Scientist: The target is a MerR family transcriptional regulator from Bacillales, possibly just one domain of it: MKRISQRRVSHLIESLRDKKVMMIGTVAEITGLSERQIRYYEQKQLIFPFRTATGNRKYSFSDIEKLIEIAEKVEEGVRTSEILEDLNRAERSSISNKELIQGQINSHFRQSGRK

The starting design is a 69-residue minibinder: MEDEEEAAIKKAIKKVARAALELLAQLGKEDGGSPDPVEVFEEFFRLFIRIARRLMRRFRRRRRRRRDD

Predicted structure:
Amino acid sequence: MKRISQRRVSHLIESLRDKKVMMIGTVAEITGLSERQIRYYEQKQLIFPFRTATGNRKYSFSDIEKLIEIAEKVEEGVRTSEILEDLNRAERSSISNKELIQGQINSHFRQSGRK
Amino acid sequence: MEDEEEAAIKKAIKKVARAALELLAQLGKEDGGSPDPVEVFEEFFRLFIRIARRLMRRFRRRRRRRRDD
Repeated sequence: MKRISQRRVSHLIESLRDKKVMMIGTVAEITGLSERQIRYYEQKQLIFPFRTATGNRKYSFSDIEKLIEIAEKVEEGVRTSEILEDLNRAERSSISNKELIQGQINSHFRQSGRK
Repeated sequence: MEDEEEAAIKKAIKKVARAALELLAQLGKEDGGSPDPVEVFEEFFRLFIRIARRLMRRFRRRRRRRRDD
């Protein structure tokens, strides 16, 4: 019984971390990144902000952690393609049956690699 | 510029903490059983430290460039 309660509490805490609540300006202040850098990392598919009806981007606490990790790796000279692979691997281990979406992304990259 | 560095770090941490506390209050209303605030704080504490380290590193790099080290 106690184990079940702790598992539910951990799930709620993780749900809290994934809620999209912060605007790009706040995220820039927190991470020390420019808004341009944050948009670039979205363009590279390293993060997936929520878009409001007015087009504003909203970020979660998990997104902040990803952005800090991305920025640190870029400053160390790691290529964004390698960072993307690392994030996809971690996301794949936490997502049970969302393989179809990841498979489509991976197939698209292979076809794009012919260019 | 040390006061501006501290203010920026404090402001960033306050924004994260405010957002987390607002969501915690929302969970308490919706579910009738809110998470233990200590556990929520512990989970976010690692993020606060990481944010502080990130911003301190950036401010140190900016100071070195001004001084032409």

How does it sit?

Colleague: Two binder helices, joined by a loop, lie against the target. The first covers target Ile30, Phe61 and Leu16. The second runs from target Ile13 past Phe61 to Ile68, with arginines reaching target Glu72 and Glu75. All structures here, and all verdicts on binding, are computed rather than measured.

Scientist: In the first round, do K15A and R54L help or harm binding?

Colleague: They help greatly, by prediction, and become the running best. Binder Lys15 gives up a salt bridge to target Glu29, and the alanine rests on target Ile30. Binder Arg54 loses its bonds to target Glu75 and the Thr31 backbone, while the leucine lies against target Glu65 and Ile68. The pose shifts, and binder Arg18 now pairs with Glu29. Nonpolar side chains may seat the helices better, though neither replacement can be credited alone.

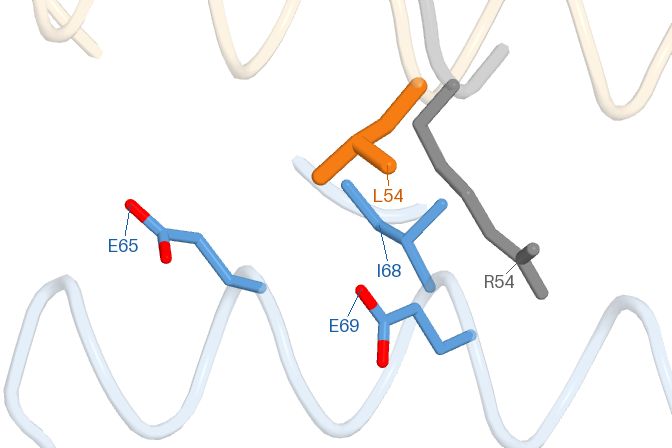
R54L near target Glu65, Ile68 and Glu69, with the old binder laid onto the new pose; old side chains are gray, new ones orange and target residues blue. Here and below, any dashes link polar atoms that lie close in one sampled model; the text follows the consensus of the predictions, so the two can differ.

Scientist: Do L54I and R57K strengthen or weaken the complex?

Colleague: They weaken it sharply in the model, so neither is kept. Isoleucine meets the same target residues as leucine, Glu65 and Ile68, but the lysine loses the arginine's salt bridge to target Glu72. Its shorter reach may matter, as may isoleucine's poorer fit in a helix.

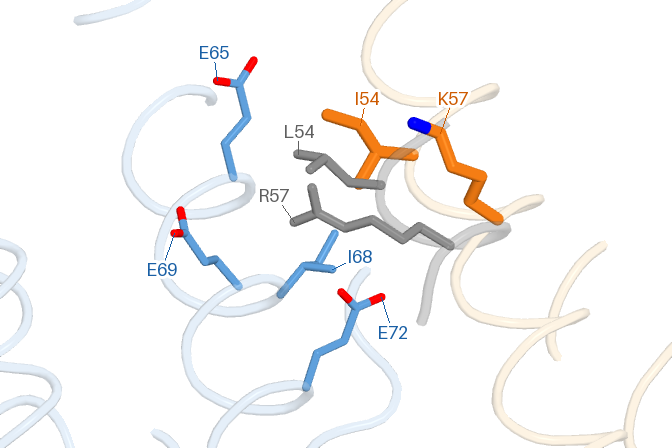
L54I and R57K beside target Glu65, Ile68, Glu69 and Glu72.

Scientist: Does S34I strengthen the binder's hold?

Colleague: Yes, predicted binding improves, and it joins the running best. Neither side chain at this loop position steadily touches the target. Binder Leu54 gains contact with target Glu69, but the contacts don't really explain the benefit.

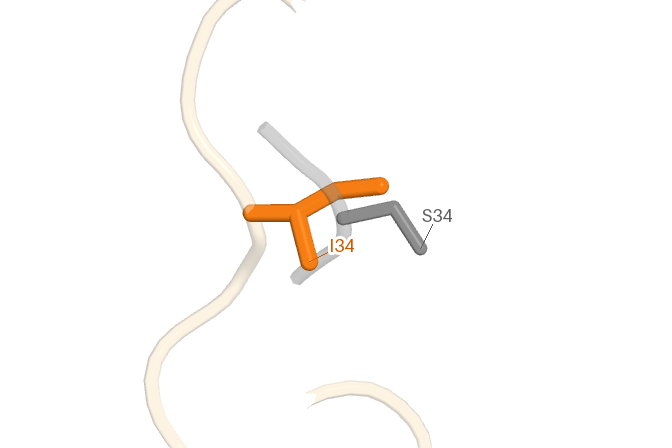
S34I, with no target residue close enough to draw.

Scientist: Does binding get worse or better with D31L and L47I?

Colleague: Much better, the prediction says, and both enter the running best. Binder Asp31 had no steady partner, whereas the leucine grazes target Leu12. At binder position 47, isoleucine keeps the contact with target Phe61 and adds Arg17. Shedding a charge near a hydrophobic patch could help, as could the altered branching.

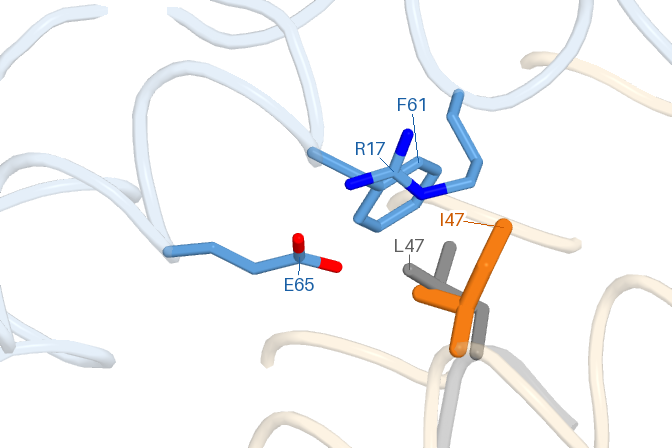
L47I among target Arg17, Phe61 and Glu65.

Scientist: Tell me plainly, do P35M and R61E help or harm?

Colleague: The predicted harm is large, and the running best stands. Binder Pro35 rested on target Val9; methionine moves to Leu12 and Ile13. Binder Arg61 paired with target Glu72 and Glu76, whereas glutamate puts a negative charge beside Glu76. Repulsion and a looser loop are both plausible causes.

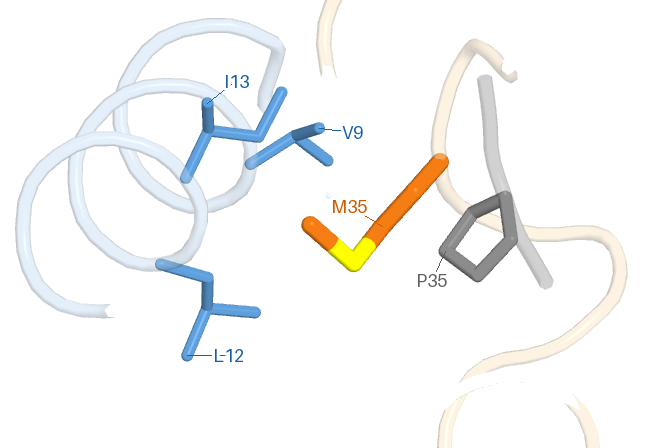
P35M near target Val9, Leu12 and Ile13.

Scientist: Is the complex stronger or weaker with A12N and R58L?

Colleague: Much weaker, as modelled, so both are dropped. The asparagine keeps alanine's contact with target Ile30 and bonds to its backbone. Binder Arg58 had bonded to target Glu75 and the Thr31 backbone. Leucine lies against target Ile68, Ala71 and Glu72 but cannot make those polar links, which may be the cost.

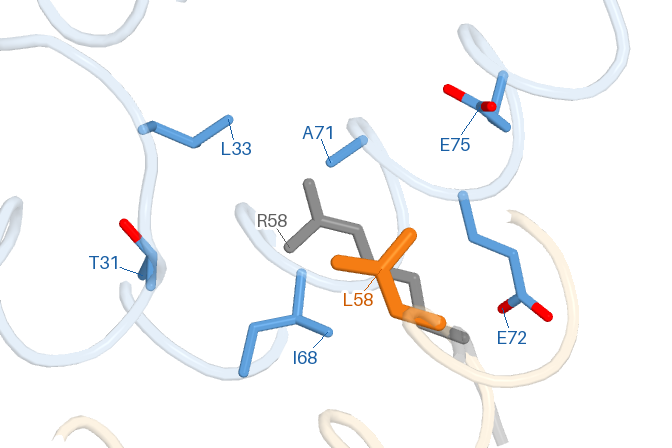
R58L with target Thr31, Ile68, Ala71, Glu72 and Glu75.

Scientist: Does L27A tighten the hold?

Colleague: No, computed binding weakens, and the leucine stays. It only brushes target Leu12 and Leu16, and alanine has no steady contact. Perhaps even that light cover counts, or the leucine supports the binder's own fold.

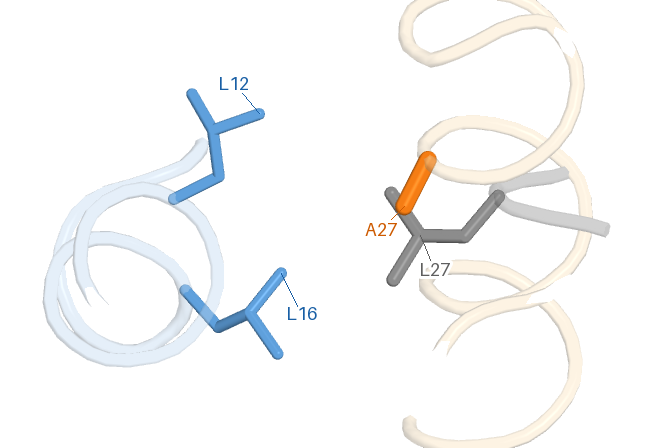
L27A near target Leu12 and Leu16.

Scientist: Worse or better with L23R and E39A?

Colleague: Most likely neither: predicted binding is about level, so the running best is unchanged. Binder Leu23 touched target Lys19 and Val21, and arginine keeps Val21. Binder Glu39 lay against target Ile13, which alanine only skims. Both positions seem tolerant, unless the effects cancel.

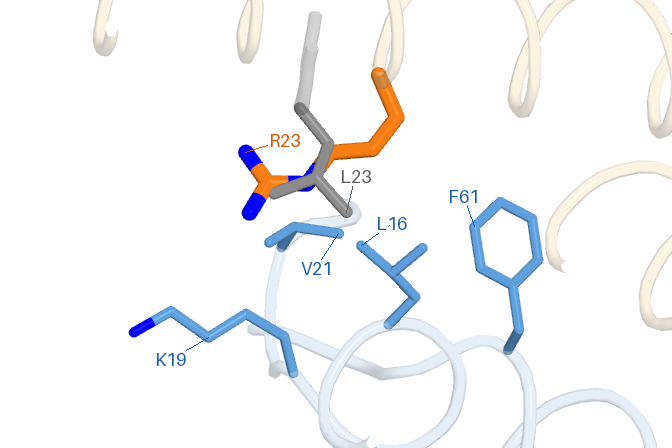
L23R with target Leu16, Lys19, Val21 and Phe61.

Scientist: Do K29R and P35V help or harm?

Colleague: They harm predicted binding considerably and are set aside. Binder position 29 has no steady target contact either way. Valine trades proline's contact with target Val9 for Ile13, and binder Arg58 and Arg65 lose contacts with target Glu75. Proline's rigid ring may help position the second helix.

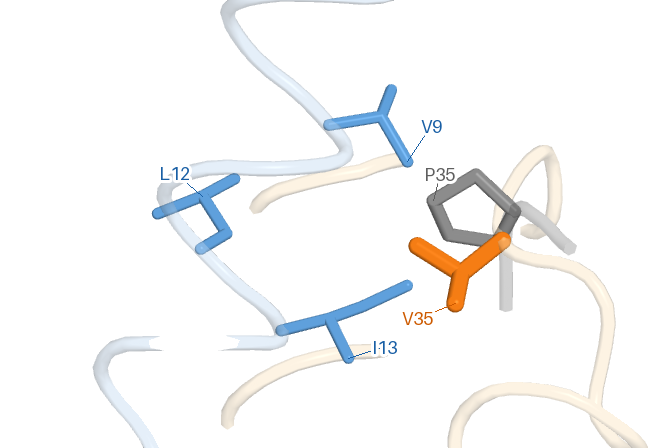
P35V near target Val9, Leu12 and Ile13.

Scientist: Do A12N and I51V strengthen or weaken the complex?

Colleague: Neither, in the model, and they aren't carried forward. The asparagine still touches target Ile30 and bonds to the Glu29 backbone. Valine meets target Ile64, as isoleucine did. Since A12N is tolerated here, R58L looks the likelier cause of the earlier drop. Still, binder Arg58 loses its salt bridge to target Glu75 here too, so that bond alone can't explain it.

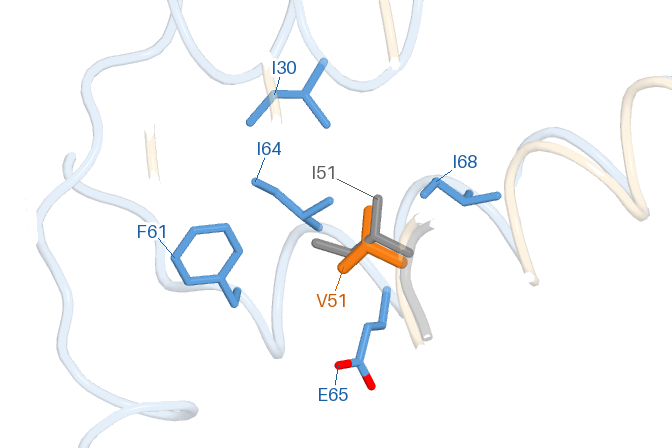
I51V among target Ile30, Phe61, Ile64, Glu65 and Ile68.

Scientist: Do A12Y and P35V strengthen the hold?

Colleague: No, it is predicted to be far weaker, and both are discarded. Tyrosine leaves alanine's spot on target Ile30 for Gly32, perhaps because the ring is too bulky. Valine keeps proline's contact with target Val9 and adds Ile13, while binder Arg62 loses its pairing with target Glu75. Either replacement could be responsible.

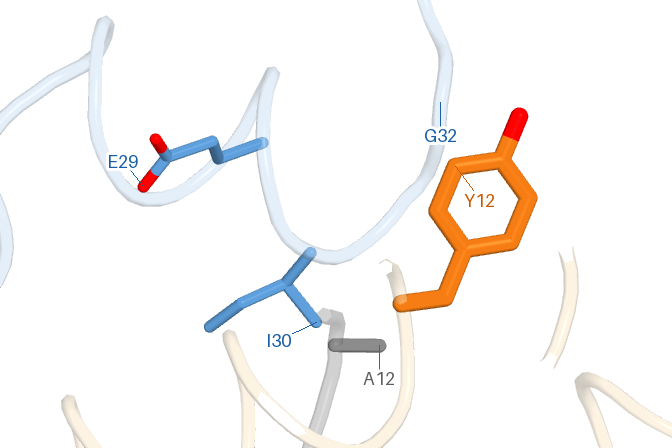
A12Y beside target Glu29, Ile30 and Gly32.

Scientist: Does binding get worse or better with A12R and F59R?

Colleague: Worse, by prediction, so the running best holds. The arginine at binder position 12 keeps target Ile30 and extends to Gly32, while position 59 has no steady target contact before or after. A long side chain may crowd position 12, or losing phenylalanine may unsettle the binder itself.

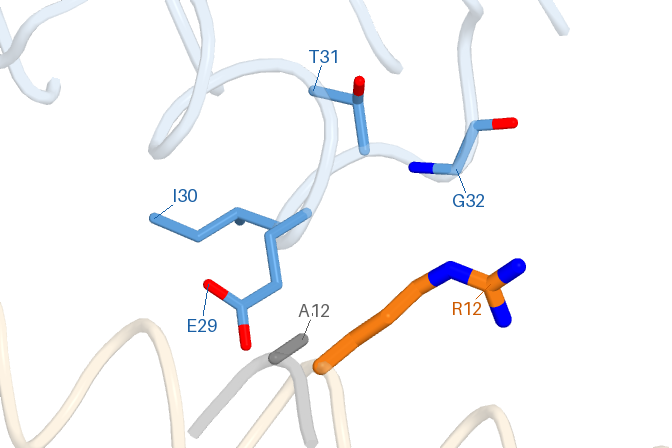
A12R beside target Glu29, Ile30, Thr31 and Gly32.

Scientist: Plainly, do E43D and R62V help or harm?

Colleague: They do substantial harm in the model and aren't kept. Binder Glu43 spanned target Ile13 and Leu16, but the shorter aspartate reaches only Ile13. Valine touches target Glu75 without the salt bridge binder Arg62 made. Both residues also favor helices less than those they replace, which could add to the loss.

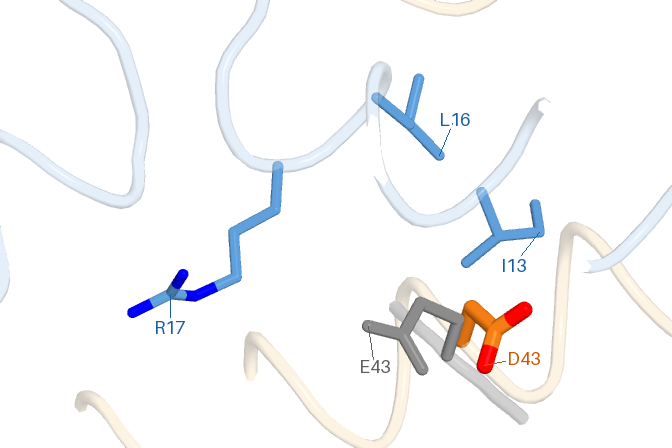
E43D near target Ile13, Leu16 and Arg17.

Scientist: Do L23A and R58K strengthen or weaken the complex?

Colleague: They are expected to weaken it greatly, leaving the running best in place. Alanine keeps leucine's contact with target Val21 but loses Lys19. Lysine preserves the salt bridge to target Glu75, yet, like leucine earlier, lacks the arginine's hydrogen bond to the target's Thr31 backbone. Charge alone may not suffice at binder position 58, though L23A could contribute.

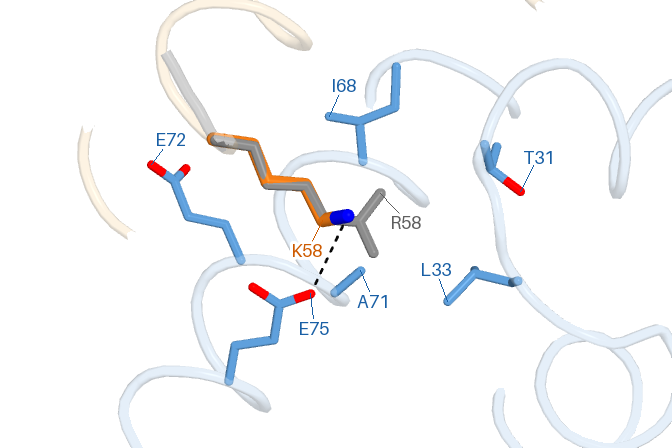
R58K with target Thr31, Ile68, Ala71, Glu72 and Glu75.

Scientist: Does V16L strengthen the hold?

Colleague: No, modelled binding weakens, so valine stays. Both side chains contact target Ile30 and Phe61, but with leucine, binder Ala15 comes off Ile30 and binder Lys11 off target Glu29. The extra bulk probably nudges the helix out of a snug fit.

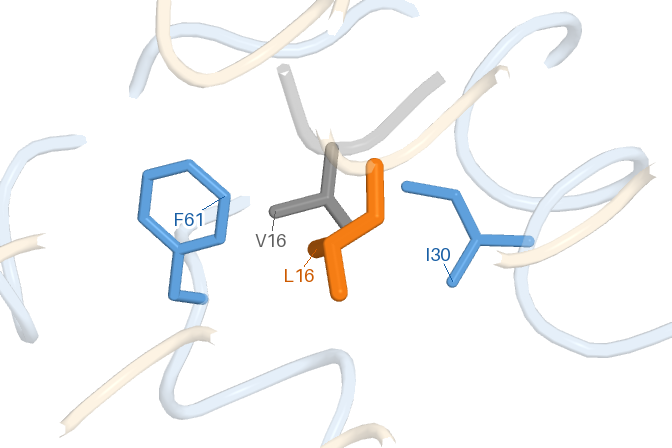
V16L against target Ile30 and Phe61.

Scientist: Worse or better with P35V and I51V?

Colleague: Much worse, as predicted, and neither is adopted. The valine at binder position 35 touches target Val9 and adds Ile13, and the one at 51 keeps target Ile64. Farther along, binder Leu54, Arg57 and Arg58 lose contacts with the target's glutamates. I51V was tolerated beside A12N, so suspicion falls on losing the proline.

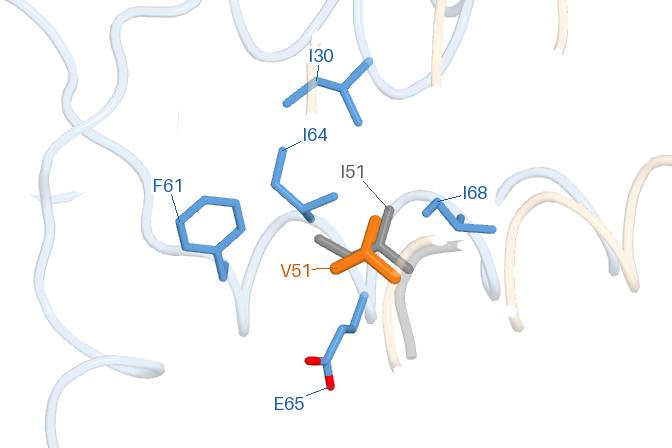
I51V among target Ile30, Phe61, Ile64, Glu65 and Ile68.

Scientist: Which design is best overall?

Colleague: The one from round four, carrying K15A, D31L, S34I, L47I and R54L. Its predicted binding is far better than the start's, with a confidently modelled interface. Its sequence is: MEDEEEAAIKKAIKAVARAALELLAQLGKELGGIPDPVEVFEEFFRIFIRIARLLMRRFRRRRRRRRDD

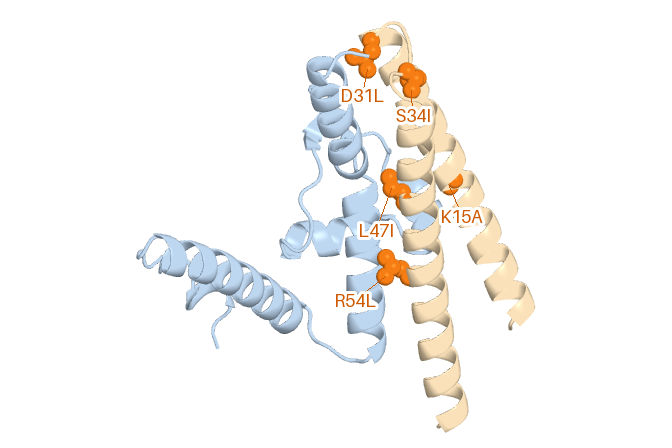
The whole final complex, with the target pale blue, the binder pale orange and side chains that differ from the start as orange spheres.

Scientist: So what does this target want from a binder?

Colleague: The predictions favor compact nonpolar side chains over target Ile30 and Phe61: binder Ala12, Ala15, Val16 and Ala19, joined by Ile47. They favor leucine at binder position 54 against target Ile68, and glutamate's reach at 43 across target Ile13 and Leu16. For the acidic patch of target Glu72, Glu75 and Glu76, they favor arginines at binder positions 57, 58, 61 and 62. Around the binder's loop, they favor Leu27, Leu31, Ile34 and Pro35, though the first three have little or no target contact.

They disfavor extra bulk at binder position 16, large side chains at 12, trimming Leu27, replacing Pro35, and swapping those arginines for lysine, nonpolar or acidic residues. Only S34I, L27A and V16L were tried alone, so the other preferences are inferences from paired replacements.